# Fitting a nanobody to a Sel1 repeat protein

A binding site that mixes nonpolar patches with charged and hydrogen-bonding groups poses a chemical problem. Covering the patches is favorable, but it also strips water from their polar neighbors, which then need new partners. The target here, a Sel1 repeat family protein from Burkholderiales, presents such a mixture on a largely helical surface.

Target sequence: MPPKRSLAVLIILATLGAGAQALEPNPKLREIAAADQQDRAGPIEGIDYTQLAGRDAERRIQVRRLLEQGEVRAAEDYFYAALVFQHGETVEDFKLAFSLVSIAAALRPERPGPKAAACSAWDRLLLRSGKPQWYGTQFERSAKTGKMELSAVDESAVTDGDRKACGLPTLQESRDGAGQLK

Starting nanobody: QLQLQESGPGLVKPSETLSLTCTVSGGSVSNMLHSWGWIRQPPGKGLEWIGDIYGGDITDYNPSLENRVTISVDTSKNQFSLKLSSVTAADTAVYYCARDVNSISKLFGIDVRGQGTLVTVSS

The two are predicted to dock like this:
């Protein structure tokens, strides 16, 4: 008969579950993330991206302060902080976005959303580092045609099975869908 | 071609729950590259973001509405929905469902929006 070790695992999981339920999302981060989303509530063509970039930069400053103060703690806090840095401008911003959303995914491994976001953040970091993306999550407007297209992909880096494991479409599906973006 | 269509009652009584559904065709609500959301425009006012759902499980709500809002996904029907409880006349607005390409991975705003449905809160 196999050894009876399931009880110890159940006790550990119950203890961790109870501890995790005590963390409340930081209301300041909720407000910052809501402002990010409110700024993007209108149609793409109506957004003033110069003013948006200025407000995004101010939000990144606020979130850096919260990080320095130890105020980013719940899984939701990490996700909101990552969202703010995903709308950043520098390689350091995108490294931070990837790192924070990876922590959110680790704190909630049963949730598919943070994992998909982590794969997307990795792609943005690669592109902003001058490297082709892996998962096919990032798009750019062609200067030649004016249409949205998939940014450069390293097609050998991951498989469509790996993309599906992130909850993402196949590469061909993403490539076909780019022509339907505004 | 991706299309979004709002459906639900156009008249809701005060204190009741406003319930709307967005039917997605030409795409999938299961696509984790996008968030699926609701916005509204009260008569004579600007657009107000209500909330989004990412990956079928992460919701992000406007704090001014958060205690009254639920957004959910039904992957079997390729739909997502809005419930707004305890409505008042202030909730009278045109409600739009939307796909947002910038919520977790991109810098762009809403790229696809439904035609909108007027919901009036009145006795």
């Amino acid at each position: 008969m196999p050894p009876k070790r399931s009880l110890a695992v159940l006790i550990i999981l119950a203890t961790l579950g109870a501890g995790a339920q005590a963390l409340e999302p930081n209301p300041k981060l909720r407000e910052i993330a809501a402002a990010d989303q409110q700024d993007r509530a209108g149609p793409i063509e109506g957004i003033d991206y110069t003013q948006l970039a200025g407000r995004d930069a101010e939000r990144r400053i606020q979130v850096r302060r919260l990080l320095e103060q130890g105020e980013v703690r719940a899984a939701e806090d990490y996700f909101y902080a990552a969202l703010v840095f995903q709308h950043g401008e520098t390689v350091e911003d995108f490294k931070l976005a990837f790192s924070l959303v990876s922590i959110a995914a680790a704190l909630r491994p049963e949730r598919p959303g943070p994992k998909a976001a982590a794969c997307s953040a990795w792609d943005r970091l690669l592109l902003r580092s001058g490297k082709p993306q892996w998962y096919g999550t990032q798009f750019e407007r062609s200067a030649k045609t004016g249409k949205m297209e998939l940014s450069a992909v390293d097609e050998s880096a991951v498989t469509d099975g790996d993309r599906k494991a992130c909850g993402l479409p196949t590469l061909q599906e993403s490539r076909d869908g780019a022509g339907q973006l505004k | 071609q991706l299309q979004l269509q709002e459906s639900g009652p156009g008249l809701v009584k005060p204190s009741e729950t406003l319930s709307l559904t967005c039917t997605v065709s030409g795409g999938s609500v299961s696509n984790m590259l996008h968030s699926w959301g609701w916005i509204r425009q009260p008569p004579g006012k600007g657009l107000e973001w209500i909330g989004d759902i990412y990956g079928g499980d992460i919701t992000d709500y406007n704090p001014s509405l958060e205690n009254r809002v639920t957004i959910s996904v039904d992957t079997s029907k390729n739909q997502f929905s809005l419930k707004l409880s305890s409505v008042t006349a202030a909730d009278t607005a045109v409600y739009y469902c939307a796909r947002d390409v910038n919520s977790i991975s991109k810098l762009f705003g809403i790229d696809v929006r439904g035609q909108g449905t007027l919901v009036t809160v009145s006795s």

Every structure and effect described below comes from computer prediction, not measurement. Each round makes one or more substitutions in the template, meaning the best nanobody so far. Residues are numbered sequentially along each chain, not by an antibody scheme.

## Round 1: Ile110Leu

Next to the template, the Ile110Leu variant is predicted to bind the target less well. Ile110, in the binder's CDR3 loop, rests against target Ala41 and shares a backbone hydrogen bond with Gly42. Leucine keeps the packing but loses the bond, suggesting that even an isomeric side chain can shift the main chain. Isoleucine stays.

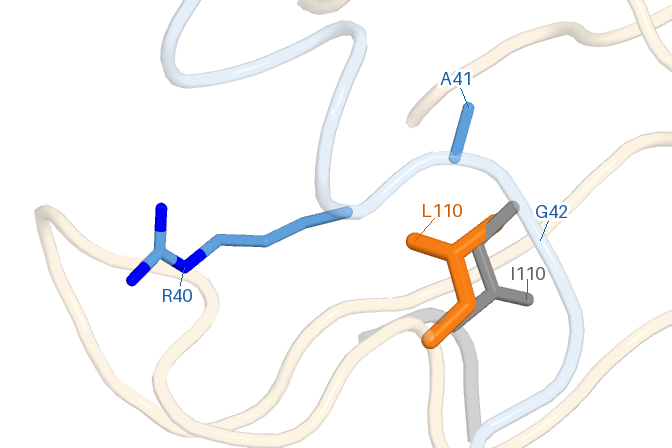
Ile110Leu near Arg40, Ala41 and Gly42, with the old side chain gray, the new one orange and target residues blue. Each close-up shows one of several predicted models, with close polar atoms joined by dashes; the text counts only contacts that most of the models share.

## Round 2: Tyr54Gly

With Tyr54Gly introduced, predicted affinity falls sharply. Tyr54 in CDR2 lies against target Phe79, and without it the nanobody cannot be placed reliably. Glycine removes the aromatic ring and loosens the backbone, either of which could contribute. The template keeps its tyrosine.

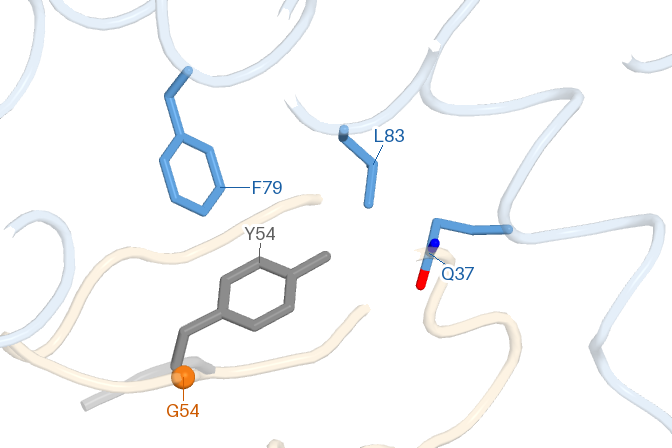
Tyr54Gly laid onto the template's pose, beside target Gln37, Phe79 and Leu83.

## Round 3: Leu107Asn

For Leu107Asn, computed binding shows a loss relative to the template. Leu107 in CDR3 leans on target Arg124, whose side chain offers a hydrocarbon stretch as well as a charge. A polar amide may cover it less well, though the variant's pose is too uncertain to tell. Leucine is retained.

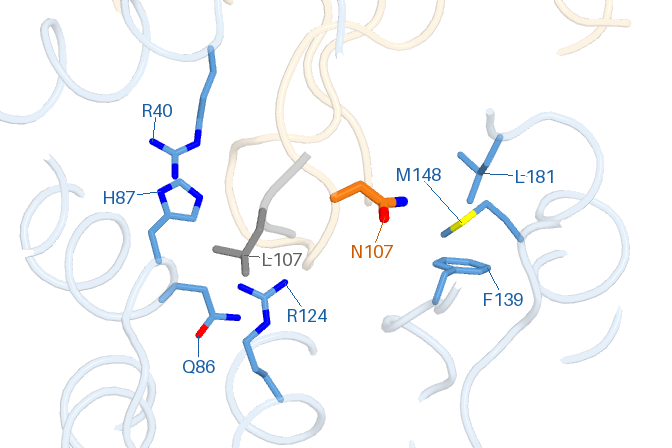
Leu107Asn among target residues including Arg124, Phe139 and Met148.

## Round 4: Leu33Tyr + Ile104Met + Lys106Gln + Leu107Asp

Given Leu33Tyr + Ile104Met + Lys106Gln + Leu107Asp, binding is expected to be greatly diminished. In the template, Leu33 of CDR1 meets target Thr137, Leu168 and Pro169. In CDR3, Ile104 contacts target Ala117, the Lys106 backbone bonds to target His87, and Leu107 touches target Arg124.

No dependable pose emerges, and the set is dropped. Losing Leu107 echoes the previous round, but the blame cannot be assigned to one substitution.

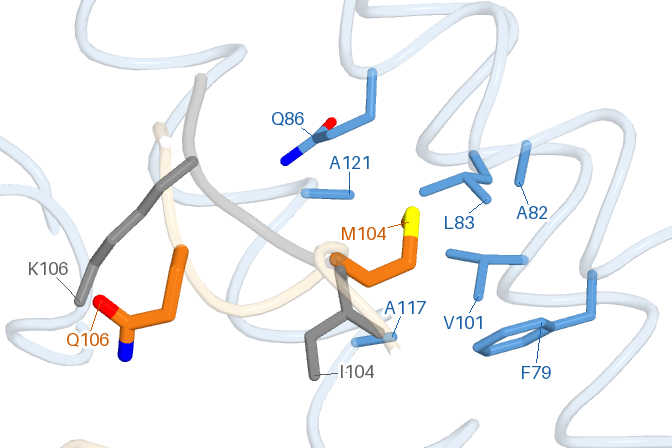
Ile104Met and Lys106Gln, with target residues including Phe79, Leu83, Gln86 and Ala117.

## Round 5: Ile104Gln

Compared with the template, Ile104Gln is predicted to bind far worse. It puts an amide where CDR3 had hydrocarbon against target Ala117, and the complex has no convincing arrangement. Alanine's methyl group offers no hydrogen bond, so this spot probably prefers a nonpolar partner. The template is unchanged.

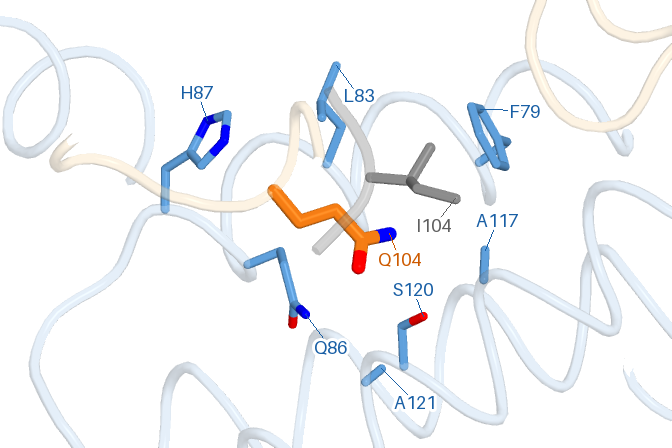
Ile104Gln overlaid on the template's pose, near target Leu83, Gln86, Ala117 and Ala121.

## Round 6: Met32Gly + Asp57Glu + Asp100Gln + Ser103Pro

With Met32Gly + Asp57Glu + Asp100Gln + Ser103Pro in place, modelled affinity drops steeply. Beforehand, Met32 of CDR1 covers target Pro112, Ala116 and Gly167, while Asp57 of CDR2 sits against target Arg111 and Pro112. In CDR3, Asp100 has no lasting partner and Ser103 grazes target Leu83. With all three loops altered and no reliable pose, the cause is unresolved. The variant is set aside.

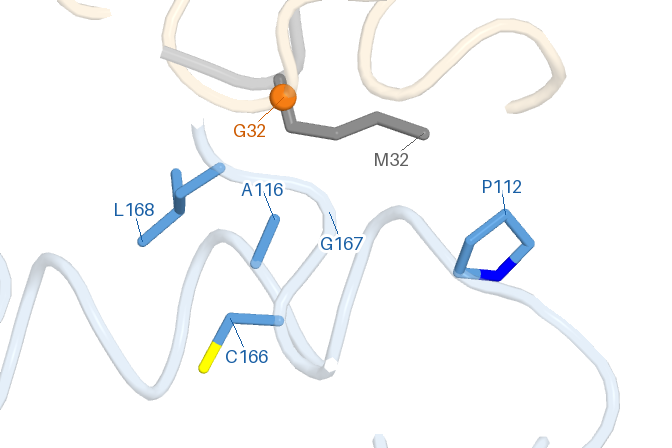
Met32Gly laid onto the template's pose, with target Pro112, Ala116 and Gly167.

## Round 7: Asn31Pro + Ile58Thr

The computed result for Asn31Pro + Ile58Thr is a large loss of binding. Asn31 in CDR1 only brushes target Pro169, whereas Ile58 in CDR2 nestles against target Phe79, Gly113 and Pro114. Threonine offers less nonpolar surface and proline may distort CDR1, but the variant's placement is uncertain and the two effects cannot be separated. Neither substitution is kept.

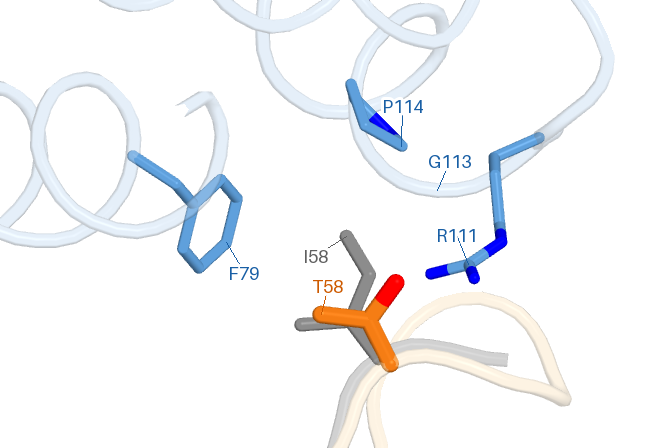
Ile58Thr superimposed on the template's pose, beside target Phe79, Arg111, Gly113 and Pro114.

## Round 8: Met32Gln

Given Met32Gln, much weaker binding is expected. Glutamine has about the reach of methionine, but brings a polar tip to the patch formed by target Pro112, Ala116 and Gly167. No clear pose results. Burying an amide there may be costly, and methionine remains.

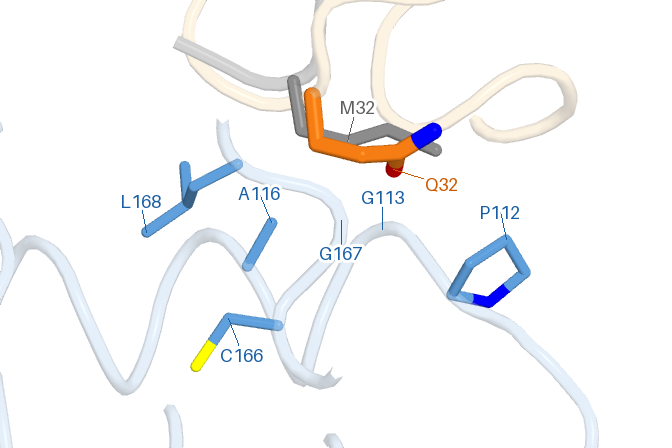
Met32Gln laid onto the template's pose, near target Pro112, Ala116, Gly167 and Leu168.

## Round 9: Tyr54Asn

Next to the template, Tyr54Asn binds far worse in the prediction. The binder again gives up its ring against target Phe79, and again has no trustworthy pose. Since asparagine is less flexible than glycine, the missing ring is the likelier common cause. Tyr54 stays.

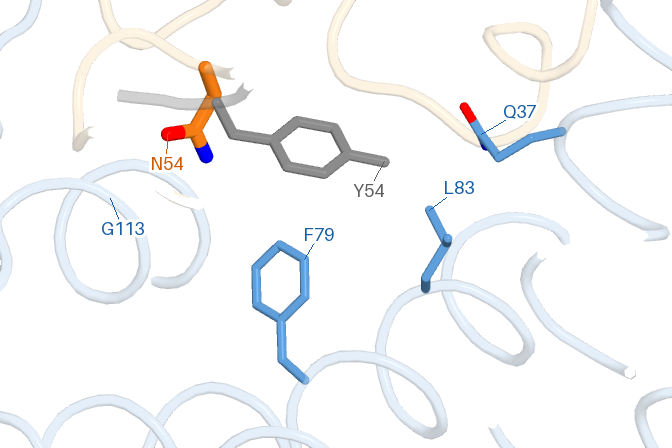
Tyr54Asn overlaid on the template's pose, with target Gln37, Phe79, Leu83 and Gly113.

## Round 10: Leu33Ser + Asn102Tyr

With Leu33Ser + Asn102Tyr introduced, predicted affinity falls a long way. Serine shortens the CDR1 side chain that meets target Thr137, Leu168 and Pro169, while tyrosine adds bulk at a CDR3 position with no consistent contact. The variant cannot be positioned with confidence, so lost packing and new crowding both remain possible. The pair is discarded.

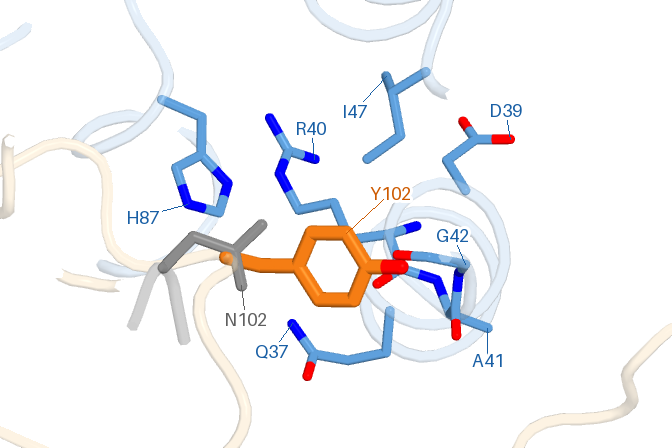
Asn102Tyr laid onto the template's pose, near target Gln37, Arg40, Ala41 and His87.

## Round 11: Asp60Phe

For Asp60Phe, computed binding shows a large gain over the template. Asp60 in CDR2 touches and hydrogen-bonds to target Tyr80. Phenylalanine gives up that bond but spans target Ala33, Gln37, Tyr80 and Leu83, a largely nonpolar surface that probably suits a ring better than a carboxylate.

Elsewhere, binder Asp57 gains a salt bridge to target Arg111, and the Ile104 backbone bonds to target Gln86. The backbone bonds from framework Leu47 and Trp49 to target Gln38 disappear, as does the contact of Ile58 with target Gly113. This variant becomes the template.

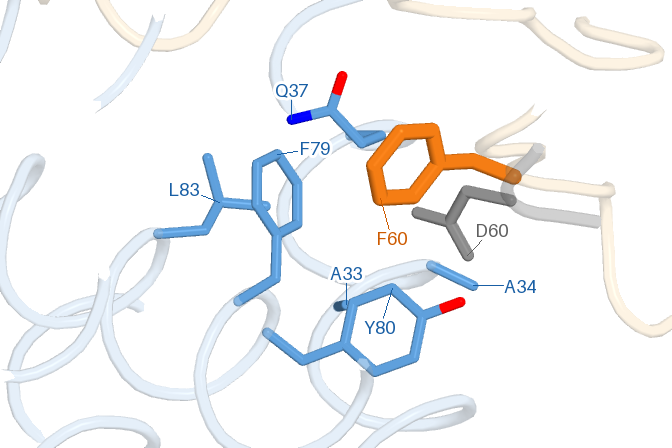
Asp60Phe among target residues including Ala33, Gln37, Tyr80 and Leu83.

## Round 12: Met32Gly

Given Met32Gly, binding is expected to be essentially unaltered. Methionine's packing against target Pro112, Ala116 and Gly167 gives way to a backbone hydrogen bond with Gly167, and binder Tyr54 gains a bond to the backbone of target Ala117.

An absent side chain may be easier to accept than the polar one of round 8, or the Phe60 template may simply be more forgiving. Met32 is retained.

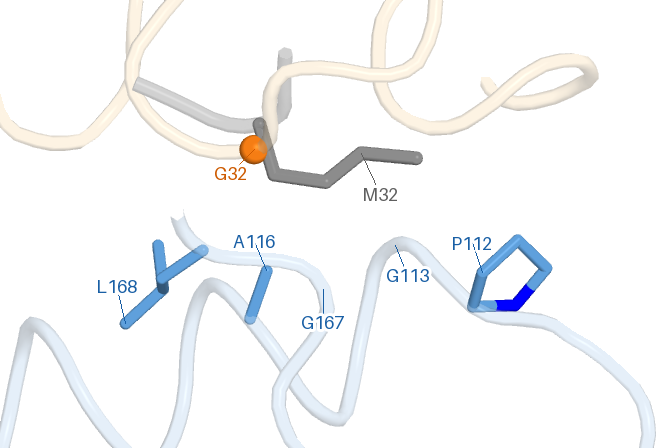
Met32Gly beside target Pro112, Gly113, Ala116, Gly167 and Leu168.

## Round 13: Asp100Arg

The Asp100Arg variant is predicted to bind about as well as the template. Asp100 in CDR3 now skims target Arg40, whereas arginine lies against target Ala41. That a full charge reversal matters so little suggests charge is not decisive here. The template stands.

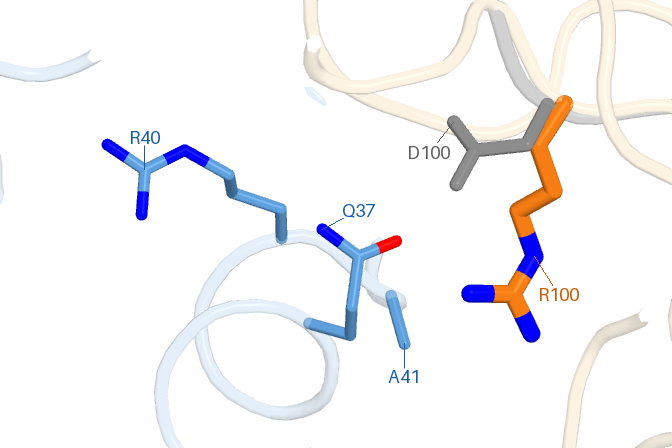
Asp100Arg with target Gln37, Arg40 and Ala41.

## Round 14: Ile104Phe

With Ile104Phe introduced, modelled affinity holds roughly steady. Isoleucine contacts target Gln86 and Ala117, and the ring additionally reaches the target's Phe79, Ala82, Leu83 and Val101. The backbone keeps its bond to target Gln86 and adds others to Arg124 and Gln138, while binder Tyr54 bonds to the backbone of target Gly113. These richer contacts do not explain the flat result, and the variant is not adopted.

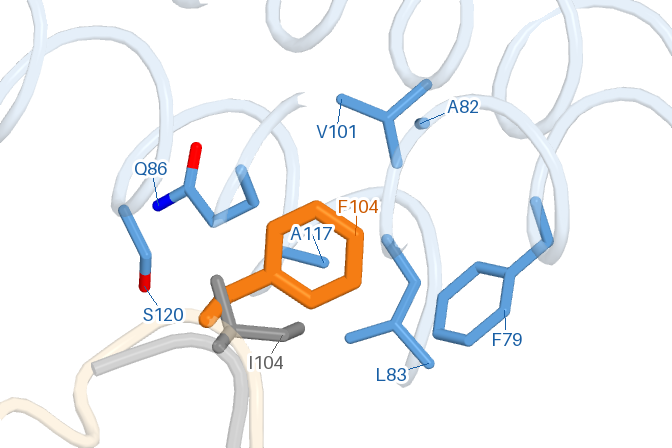
Ile104Phe amid target Phe79, Ala82, Leu83, Gln86, Val101 and Ala117.

## Round 15: His34Tyr + Asp100Arg + Ser103Pro + Ile104Phe

The computed result for His34Tyr + Asp100Arg + Ser103Pro + Ile104Phe is a gain in binding. In CDR1, Tyr34 stays at the fringe near target Leu181, as histidine did. Arg100 rests on target Ala41 and hydrogen-bonds to Gln37 and the Arg40 backbone. Pro103 loses serine's bond to target Gln37 but keeps the backbone bond to His87. Phe104 fills the same pocket as before, now reaching target Ala121.

Nearby, binder Val101 picks up target Phe139, and Leu107 replaces Phe108 against target Met148. Arg100 and Phe104 were each neutral alone. Proline might stiffen CDR3 in a shape that suits them, but no single substitution can be credited. All four enter the template.

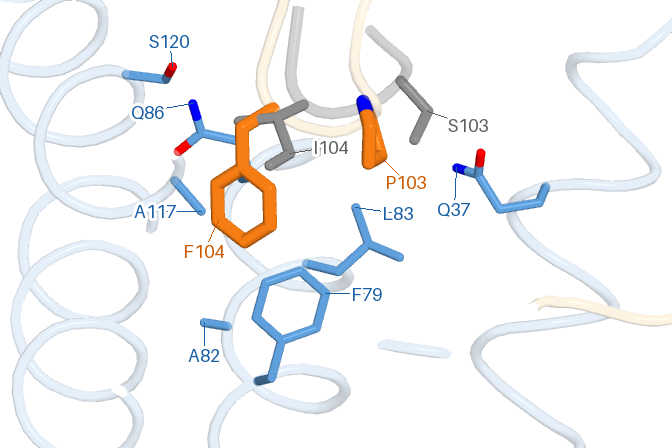
Ile104Phe and Ser103Pro with target residues including Gln37, Phe79, Leu83 and Gln86.

## Round 16: Gly109Asp

Given Gly109Asp, little change in binding is expected. Gly109 in CDR3 shares a backbone hydrogen bond with target Arg40. Aspartate instead touches target Ile44 and approaches the like charge of Glu45. Binder Arg100 loses its bond to target Gln37, but new ones may compensate, including Arg100 to the backbone of target Ala41 and the Ser105 backbone to target Arg124. Glycine stays.

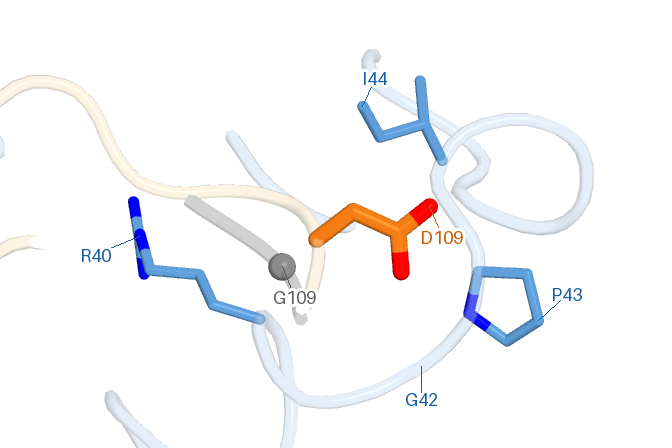
Gly109Asp beside target Arg40, Gly42, Pro43 and Ile44.

## Round 17: Leu33Arg

Next to the template, Leu33Arg is predicted to bind about equally well. Arginine preserves this CDR1 position's contacts with target Phe139 and Pro169 while losing Thr137, Leu168 and Ser174. Its hydrocarbon stem may stand in for enough of the leucine. The template keeps Leu33.

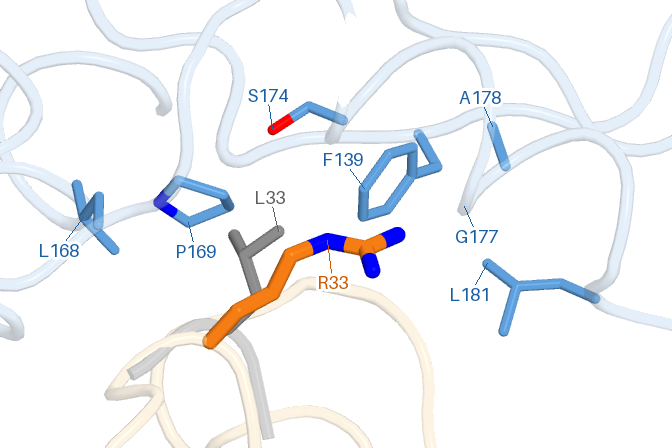
Leu33Arg near target residues including Phe139, Leu168, Pro169 and Ser174.

## Round 18: Lys106Gly + Ile110Tyr

With Lys106Gly + Ile110Tyr introduced, predicted affinity rises. Lys106 in CDR3 lies against target Arg124 and bonds through its backbone to Gln138, whereas glycine makes only glancing contact with target His87 and Arg124. Tyr110 settles onto target Ala41, which isoleucine scarcely reaches in this template.

Binder Pro103 gains packing against target Gln37 and Leu83, and the Ser105 backbone bonds to target Arg124, although Arg100 loses a bond to target Gln37. Removing a positive charge beside arginine could help, as could covering Ala41, but neither is tested alone. Both substitutions are kept.

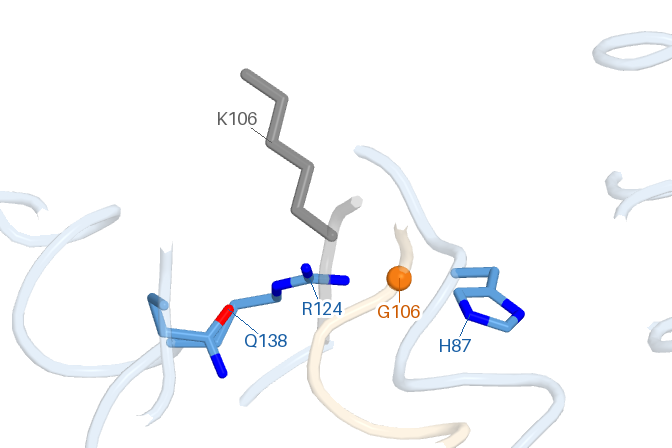
Lys106Gly with target His87, Arg124 and Gln138.

## What this target wants from a binder

The best design of the series carries His34Tyr + Asp60Phe + Asp100Arg + Ser103Pro + Ile104Phe + Lys106Gly + Ile110Tyr. It is predicted to bind far better than the starting nanobody, through a confidently modelled interface.

Final sequence: QLQLQESGPGLVKPSETLSLTCTVSGGSVSNMLYSWGWIRQPPGKGLEWIGDIYGGDITFYNPSLENRVTISVDTSKNQFSLKLSSVTAADTAVYYCARRVNPFSGLFGYDVRGQGTLVTVSS

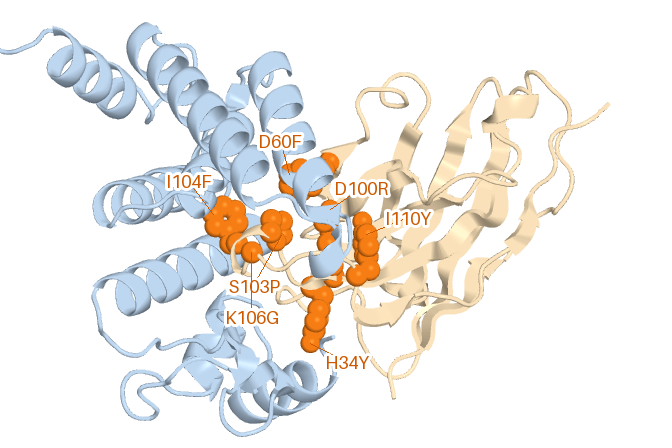
The final complex, with the target pale blue, the binder pale orange and the side chains that differ from the start as orange spheres.

Above all, the predictions favor aromatic CDR2 side chains on the surface around target Phe79, Tyr80 and Leu83. Phe60 is the only substitution to improve predicted binding by itself, and both replacements of Tyr54 are very costly. Binder Ile58 extends this packing, while Asp57 and Glu66 form salt bridges with target Arg111 and Arg30, respectively.

In CDR3, they favor a nonpolar residue at 104, either isoleucine or phenylalanine, facing target Ala117, and leucine at 107, which ends up against target Phe139 and Met148. Arg100, Pro103, Gly106 and Tyr110 are favored only as members of their combinations. Binder Phe108, never varied, covers the patch around target Ile44, Ile47, Tyr49 and Leu52. CDR1 looks more permissive in the later templates, accepting glycine at 32 or arginine at 33.

The predictions argue against aspartate at binder position 60 and against trading nonpolar or aromatic side chains for amides at 32, 54, 104 or 107. Leucine at 110 is also disfavored, although it and the amides were tried only on the starting design.